The target was a CRISPR-associated protein from Methanomicrobiales.

Target sequence: MKDNKQKSKIIHFLLLGNSKEHINRVIEYYEIRNIVFFTSINLINENLEFIKDIKKKEINVLETVLLDPFEEKALENMTKKMLDAYSLYSNDGINHIIAGLTGGTNLMVLSMGMLCFSAGLKAHYVVNNENNDVITIDIFQNMVKNGDNIQIFKDLFKGEL

Starting minibinder sequence: GLELIRRLIRHPDEVYTPEELIEMLEILIEFGKKNNIDRVLIELIRGHLRNVEENAESMDDVEAKGRGAMILLFIREIRRQLRRQRRRR

Computed backbone of the complex, before any changes:
Amino acid sequence: MKDNKQKSKIIHFLLLGNSKEHINRVIEYYEIRNIVFFTSINLINENLEFIKDIKKKEINVLETVLLDPFEEKALENMTKKMLDAYSLYSNDGINHIIAGLTGGTNLMVLSMGMLCFSAGLKAHYVVNNENNDVITIDIFQNMVKNGDNIQIFKDLFKGEL
Amino acid sequence: GLELIRRLIRHPDEVYTPEELIEMLEILIEFGKKNNIDRVLIELIRGHLRNVEENAESMDDVEAKGRGAMILLFIREIRRQLRRQRRRR
């Protein structure tokens, strides 16, 4: 009997809004096999056929997480859902989670960026240009490379030491 | 093990090597698992462990200091959860 450890997966957290061009582009660019979609409740019915088409491409759509970017506490609630999804799909660190910062509403993108900072996730962004160029982003590394942002963290921590 | 964590707490402005940062993150993950620390927090620490591993060869002093500060924030939250657990007992 072989080792029963689960095989590591690379899972992309992708924002699914009205536009679908960026999804097809990142699937091609990264040869994506595993996706968790995040889409707004007002667009879920419009996105069902697209999600079905993605599943036909031998791509595992592990979950479609429903968000409400228009409610009063939208940022707080969406961030919590993204954190919970991250915790679930990281699977004790066995899986590698990568985030997409393209698509959805501005608050959905902001929430995903907050997840990336909190968990040290790498992310990607599709530039709206003729070639739909894909840019790799490391939000936490970009923040720390700007130097004096470290002092803000140290100031917050001083009271605890 | 915990001596490296204590060193970070006493000397938060020191530049730690990627290997030391990785060890600190690994220690926090194991400590968190043993002490019933929130699963979401443990997974955040795991994400940063992977990030440090991926950036280890290119890491300069500014990055290393930022990673140390991030670990201090994780230590702060672990301490907060432990204090809350003690009040429940």

All structures and binding effects described here were computed, not measured.

## Mutant 1

The binder's substitutions were histidine 48 to glutamine (helix 3) and leucine 73 to alanine (helix 4). His48 had hydrogen-bonded to the target backbone at Phe117, Ser118 and Gly120; Leu73 had grazed target Phe157. Together they produced a predicted gain in binding, and this mutant became the parent sequence.

Gln48 kept the Phe117 and Ser118 bonds, Ala73 settled against Phe157, and binder Arg67 bonded to target Gln141. The smaller alanine may have let helix 4 sit closer.

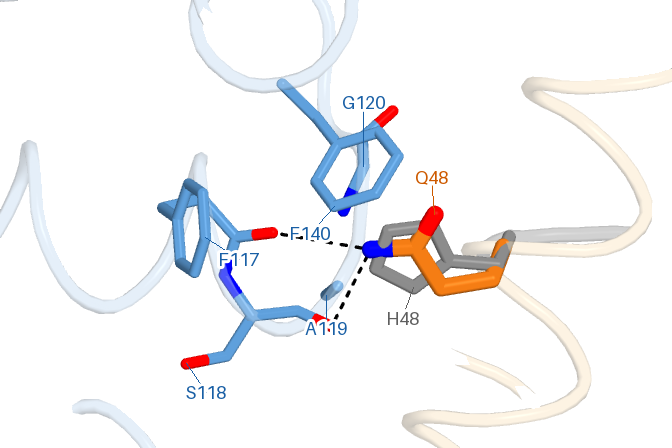
Histidine 48 (old, gray) to glutamine (new, orange), beside target Phe117 to Gly120 and Phe140 (blue). In every panel, a dashed line is a polar contact in that particular model; the text counts only contacts that most of the models share.

## Mutant 2

This mutant changed glutamine 48 to valine and arginine 50, which rested on target His96, to leucine. Compared with the parent sequence, predicted binding was far looser.

No reliable pose emerged. Valine's side chain cannot hydrogen-bond to the target backbone, a plausible cause.

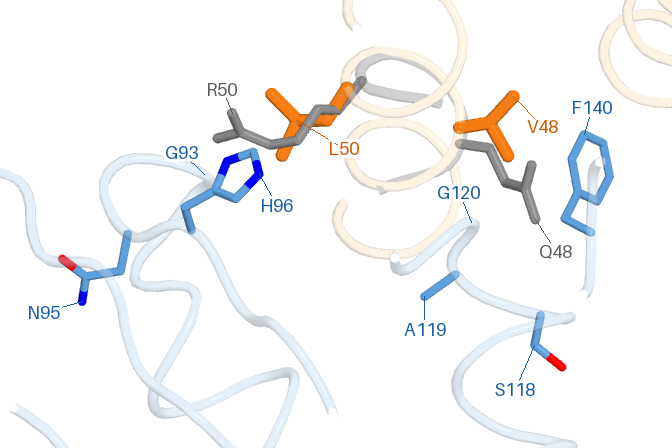
Glutamine 48 to valine and arginine 50 to leucine, near target His96 and Ser118 to Gly120.

## Mutant 3

The substitutions were arginine 46 to lysine, arginine 50 to glutamate and glycine 66 to arginine. The old residues had met target Asp92, His96 and, faintly, Val144 and Ile150, respectively. The mutant was predicted to bind much worse.

Its placement was uncertain. Arg66 may have crowded helix 4 away, or Glu50 may have been repelled by target Asp92.

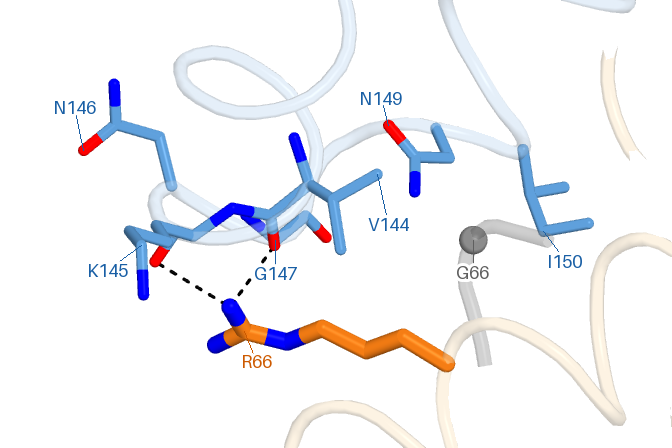
Glycine 66 to arginine, near target Val144, Lys145 and Ile150.

## Mutant 4

Here glutamine 48 to isoleucine altered the backbone-bonding position, and leucine 72 to aspartate replaced a residue brushing target Leu161. Predicted affinity fell sharply.

Again no pose was dependable. Isoleucine lacks glutamine's amide, and aspartate may have put charge in a nonpolar spot.

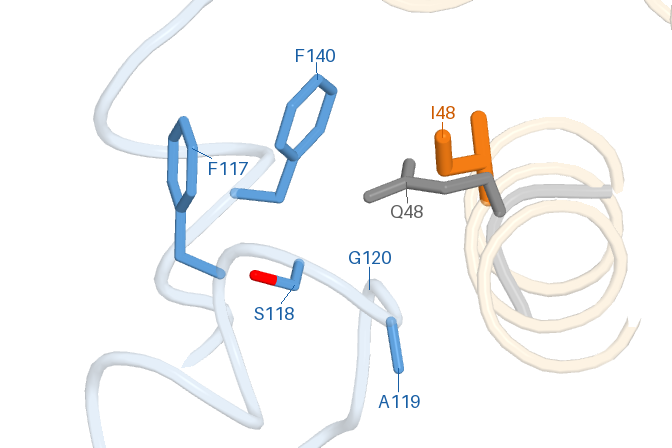
Glutamine 48 to isoleucine, overlaid on the parent's pose, beside target Phe117 to Gly120 and Phe140.

## Mutant 5

Helix 4 received arginine 67 to histidine, methionine 70 to valine and arginine 76 to valine. Arg67 and Met70 had lain against target Phe140, and Arg76 had bonded to target Phe157's backbone. The model indicated a likely poorer binder.

His67 and Val70 retained their predecessors' contacts, while Val76 shifted to target Glu160 and Leu161. Binder Glu63 lost its hold on target Val144 and its Gln141 bond, suggesting poorer helix seating.

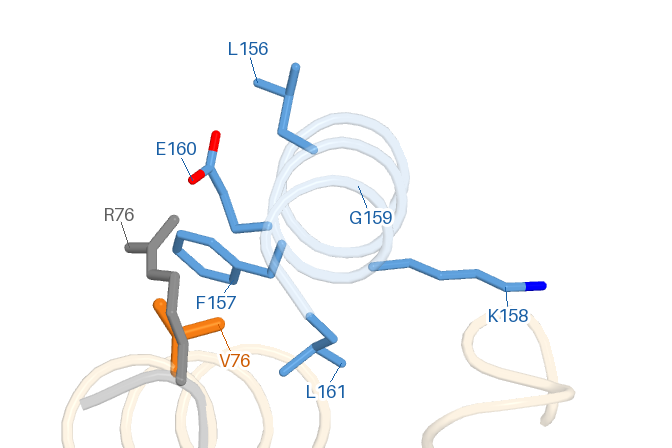
Arginine 76 to valine, near target Leu156 to Leu161.

## Mutant 6

The substitutions were leucine 44 to methionine, arginine 76 to alanine and arginine 79 to glutamine. Leu44 had nestled among target Leu83, Tyr86, Ser118 and Ala119, Arg76 had held Phe157, and Arg79 had no lasting partner. They produced essentially no net change in predicted binding, and the parent sequence stayed.

Met44 kept only Leu83, while Ala76 and Gln79 skimmed target Leu161. Arg76's bond appeared dispensable, unless binder Pro12's new contact with target Lys158 compensated.

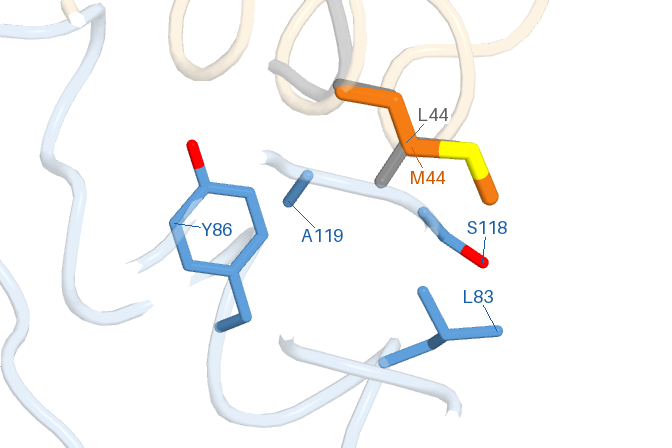
Leucine 44 to methionine, among target Leu83, Tyr86, Ser118 and Ala119.

## Mutant 7

This mutant combined asparagine 51 to serine with glycine 66 to leucine. Asn51 had bonded to target Asp138 and the Gly120 backbone; Gly66 had scarcely reached the target. Modelled binding was far looser.

Ser51 lost both bonds, and Leu66 pressed on target Phe140. Binder Asn55 and Arg67 also lost hydrogen bonds. Serine was probably too short, and leucine possibly too bulky.

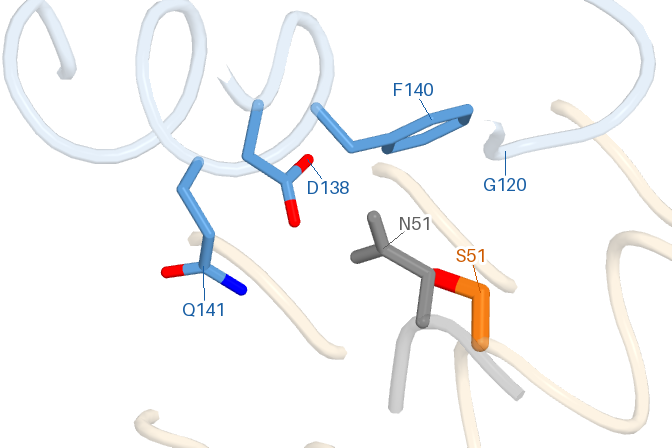
Asparagine 51 to serine, near target Gly120, Asp138, Phe140 and Gln141.

## Mutant 8

The substitutions were valine 62 to serine and glutamate 63 to leucine. Both old residues had lain by target Val144 and Lys145, with Glu63 bonding to Gln141. Versus the parent sequence, the mutant was predicted to bind worse.

Ser62 remained marginal, and Leu63 touched Gln141 without bonding. Binder Glu54, Asn55 and Arg67 lost polar contacts too, suggesting that Glu63 helped align this edge.

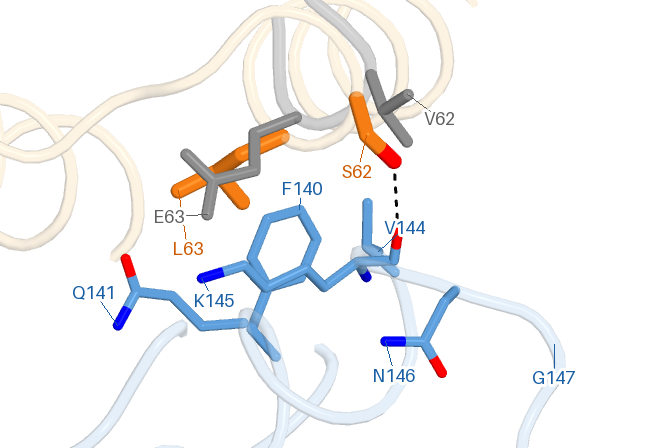
Glutamate 63 to leucine and valine 62 to serine, near target Gln141, Val144 and Lys145.

## Mutant 9

This mutant carried glutamate 43 to leucine, glutamate 54 to arginine and phenylalanine 74 to tyrosine. On the target, Glu43 had bonded to Ser90 and the Gly93 backbone, Glu54 had paired with Lys122, and Phe74 had grazed Ser118. Predicted affinity dropped steeply.

Leu43 lost both side-chain bonds. Arg54 found target Asp138 but set a positive charge beside Lys122, while Tyr74 remained peripheral. Either of the first two could have hurt.

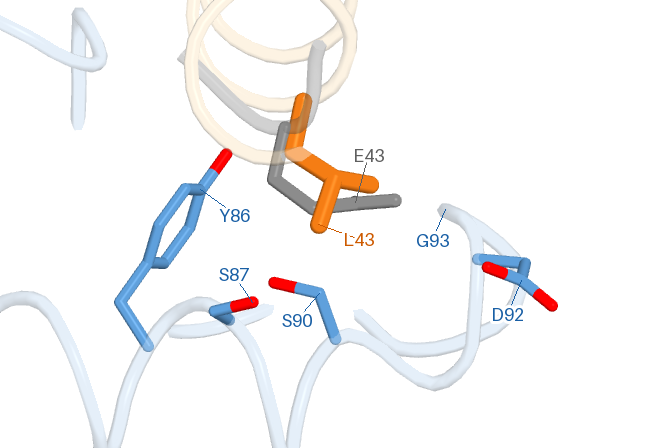
Glutamate 43 to leucine, near target Tyr86, Ser90, Asp92 and Gly93.

## Mutant 10

The substitutions were aspartate 13 to glutamate, arginine 50 to tyrosine and glutamate 54 to leucine. Loop residue Asp13 and Glu54 had formed salt bridges with target Lys154 and Lys122; Arg50 had met His96. The prediction was a likely poorer binder.

Tyr50 and Leu54 still touched their partners, but both salt bridges vanished, probably explaining the decline. Even keeping the charge at 13 did not preserve its pairing.

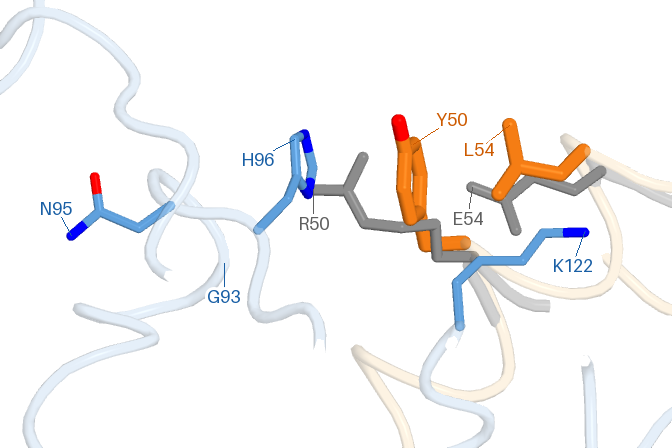
Arginine 50 to tyrosine and glutamate 54 to leucine, near target His96 and Lys122.

## Mutant 11

Here glutamine 48 to histidine joined asparagine 55 to glutamine and arginine 76 to leucine. The old residues had bonded, respectively, to target Phe117 and Ser118, Asp138, and Phe157. The set produced a predicted loss in binding.

His48 regained the Gly120 bond, and Leu76 rested on Phe157. However, Gln55 traded Asp138 for target Gln141, possibly displacing binder Arg67, which lost its bond there.

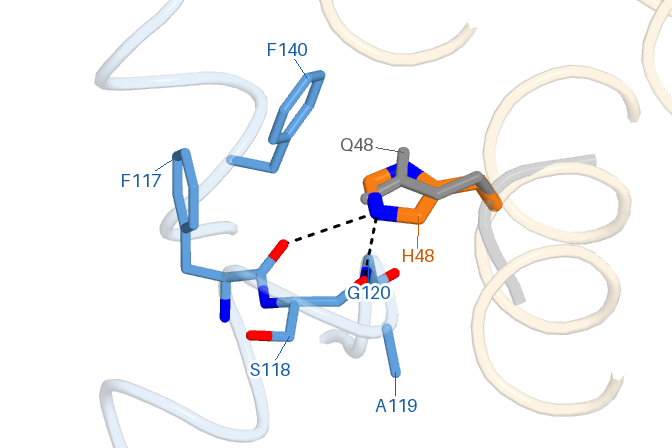
Glutamine 48 to histidine, beside target Phe117 to Gly120 and Phe140.

## Mutant 12

The substitutions were leucine 44 to isoleucine, lysine 65 to glutamine and methionine 70 to tyrosine. Leu44 had occupied the target's Leu83 and Ala119 patch, Lys65 had been free, and Met70 had touched target Phe140. Predicted binding was tighter, and this mutant became the parent sequence.

Ile44 kept Leu83 and Ala119, and Gln65 brushed target Ile150. Tyr70 kept Phe140 and added a bond to target Ser118's backbone, a plausible though unisolated source of the gain.

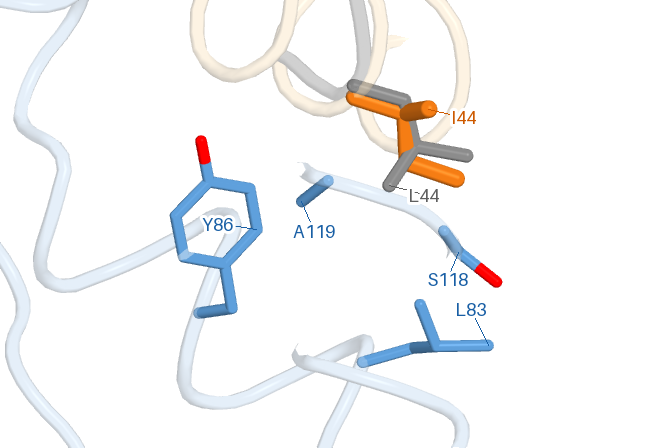
Leucine 44 to isoleucine, among target Leu83, Tyr86, Ser118 and Ala119.

## Mutant 13

This mutant combined isoleucine 44 to glutamine, glutamine 48 to phenylalanine and tyrosine 70 to phenylalanine. Ile44 had supplied nonpolar packing, while Gln48 and Tyr70 had bonded to the target backbone. It was predicted to bind far worse.

Both phenylalanines touched target Phe140 but made no side-chain hydrogen bonds. Gln44's new bond to target Ser118 apparently could not compensate.

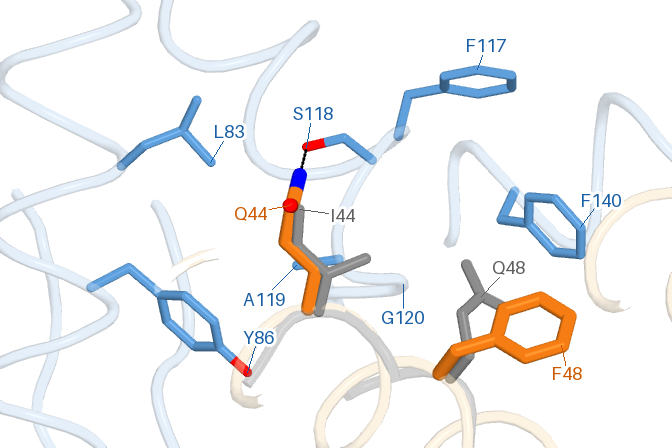
Glutamine 48 to phenylalanine and isoleucine 44 to glutamine, near target Leu83, Phe117 to Gly120 and Phe140.

## Mutant 14

Two reversions, isoleucine 44 to leucine and tyrosine 70 to methionine, accompanied arginine 67 to glutamine. Ile44 had touched target Leu83, while Tyr70 and Arg67 had bonded to target Ser118 and Gln141. Predicted affinity went down substantially.

Leu44 recovered its broader packing, but both bonds disappeared, as did binder Glu63's bond to Gln141. Since Leu44 and Met70 had served in earlier parents, losing Arg67 probably contributed.

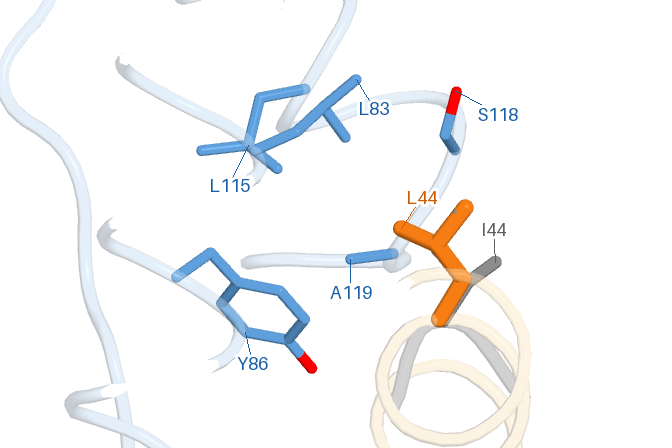
Isoleucine 44 to leucine, near target Leu83, Tyr86, Ser118 and Ala119.

## Mutant 15

The substitutions were aspartate 13 to asparagine, glutamine 48 to histidine and tyrosine 70 to methionine. Asp13 had paired with target Lys154, and the others had bonded to the backbone around target Ser118. The model suggested a likely poorer binder.

Asn13 lost contact, His48 lacked the bond to target Phe117, and Met70 kept only Phe140. The polar losses may have added up.

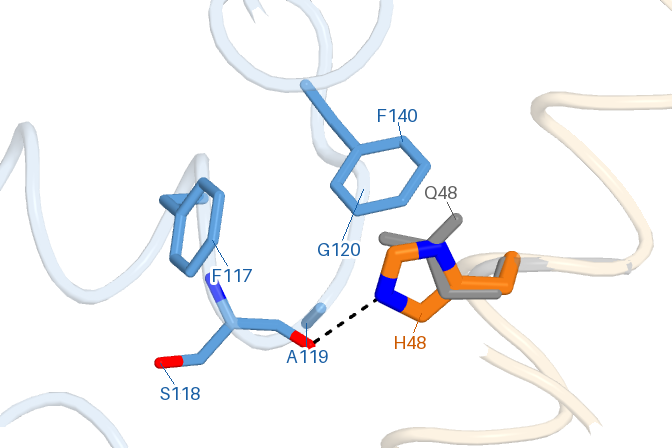
Glutamine 48 to histidine, near target Phe117 to Gly120 and Phe140.

## Mutant 16

This mutant carried arginine 39 to histidine, glutamate 43 to glutamine and arginine 50 to glutamine. Arg39 had skirted target Asp92, Glu43 had bonded to Ser90 and Gly93 despite Asp92's like charge, and Arg50 had touched His96. Together they produced a predicted loss in binding.

The new residues bonded to target Ser87, Ser90 and Asp92, and His96, respectively. Although the Gly93 bond disappeared, the contacts did not clearly explain the decline.

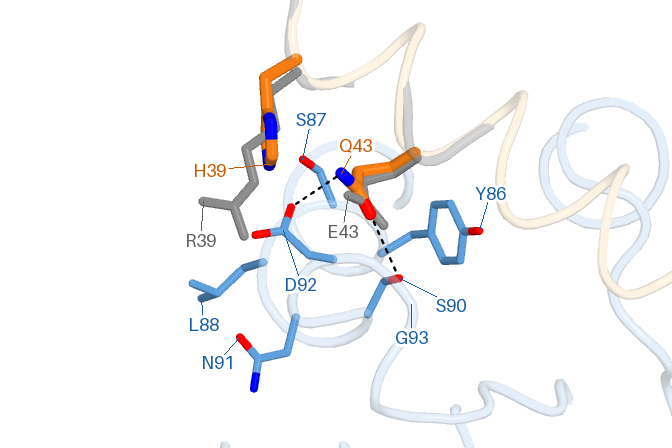
Glutamate 43 to glutamine and arginine 39 to histidine, near target Ser87, Ser90, Asp92 and Gly93.

## Design and target preferences

Mutant 12 was the best overall, carrying Ile44, Gln48, Gln65, Tyr70 and Ala73. It was predicted to bind better than the starting design, with a confidently modelled interface.

Final sequence: GLELIRRLIRHPDEVYTPEELIEMLEILIEFGKKNNIDRVLIEIIRGQLRNVEENAESMDDVEAQGRGAYILAFIREIRRQLRRQRRRR

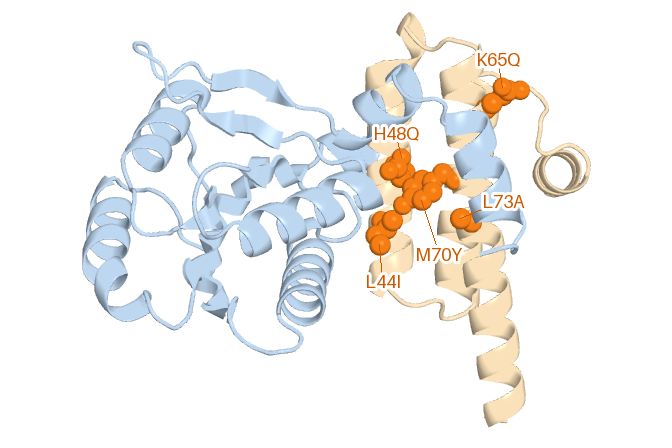
The final complex, with the target pale blue, the binder pale orange and substituted side chains as orange spheres.

Because substitutions came in groups, individual preferences remained inferences. The predictions favored hydrogen bonds to the target's Phe117 to Gly120 backbone from binder Gln48, Asn51 and Tyr70. They favored nonpolar packing from Ile44 on target Leu83 and Ala119, Tyr70 on Phe140, and a small Ala73 against Phe157.

Around that center, they favored binder Glu43 at target Ser90, Asn51 and Asn55 at Asp138, and Glu63 and Arg67 at Gln141. Binder Asp13, Glu54 and Glu63 supplied acids for target Lys154, Lys122 and Lys145. Position 76 appeared more forgiving.

The predictions argued against nonpolar side chains at 48, bulk at 66, replacing Arg50, and exchanging the polar network for hydrophobic contact.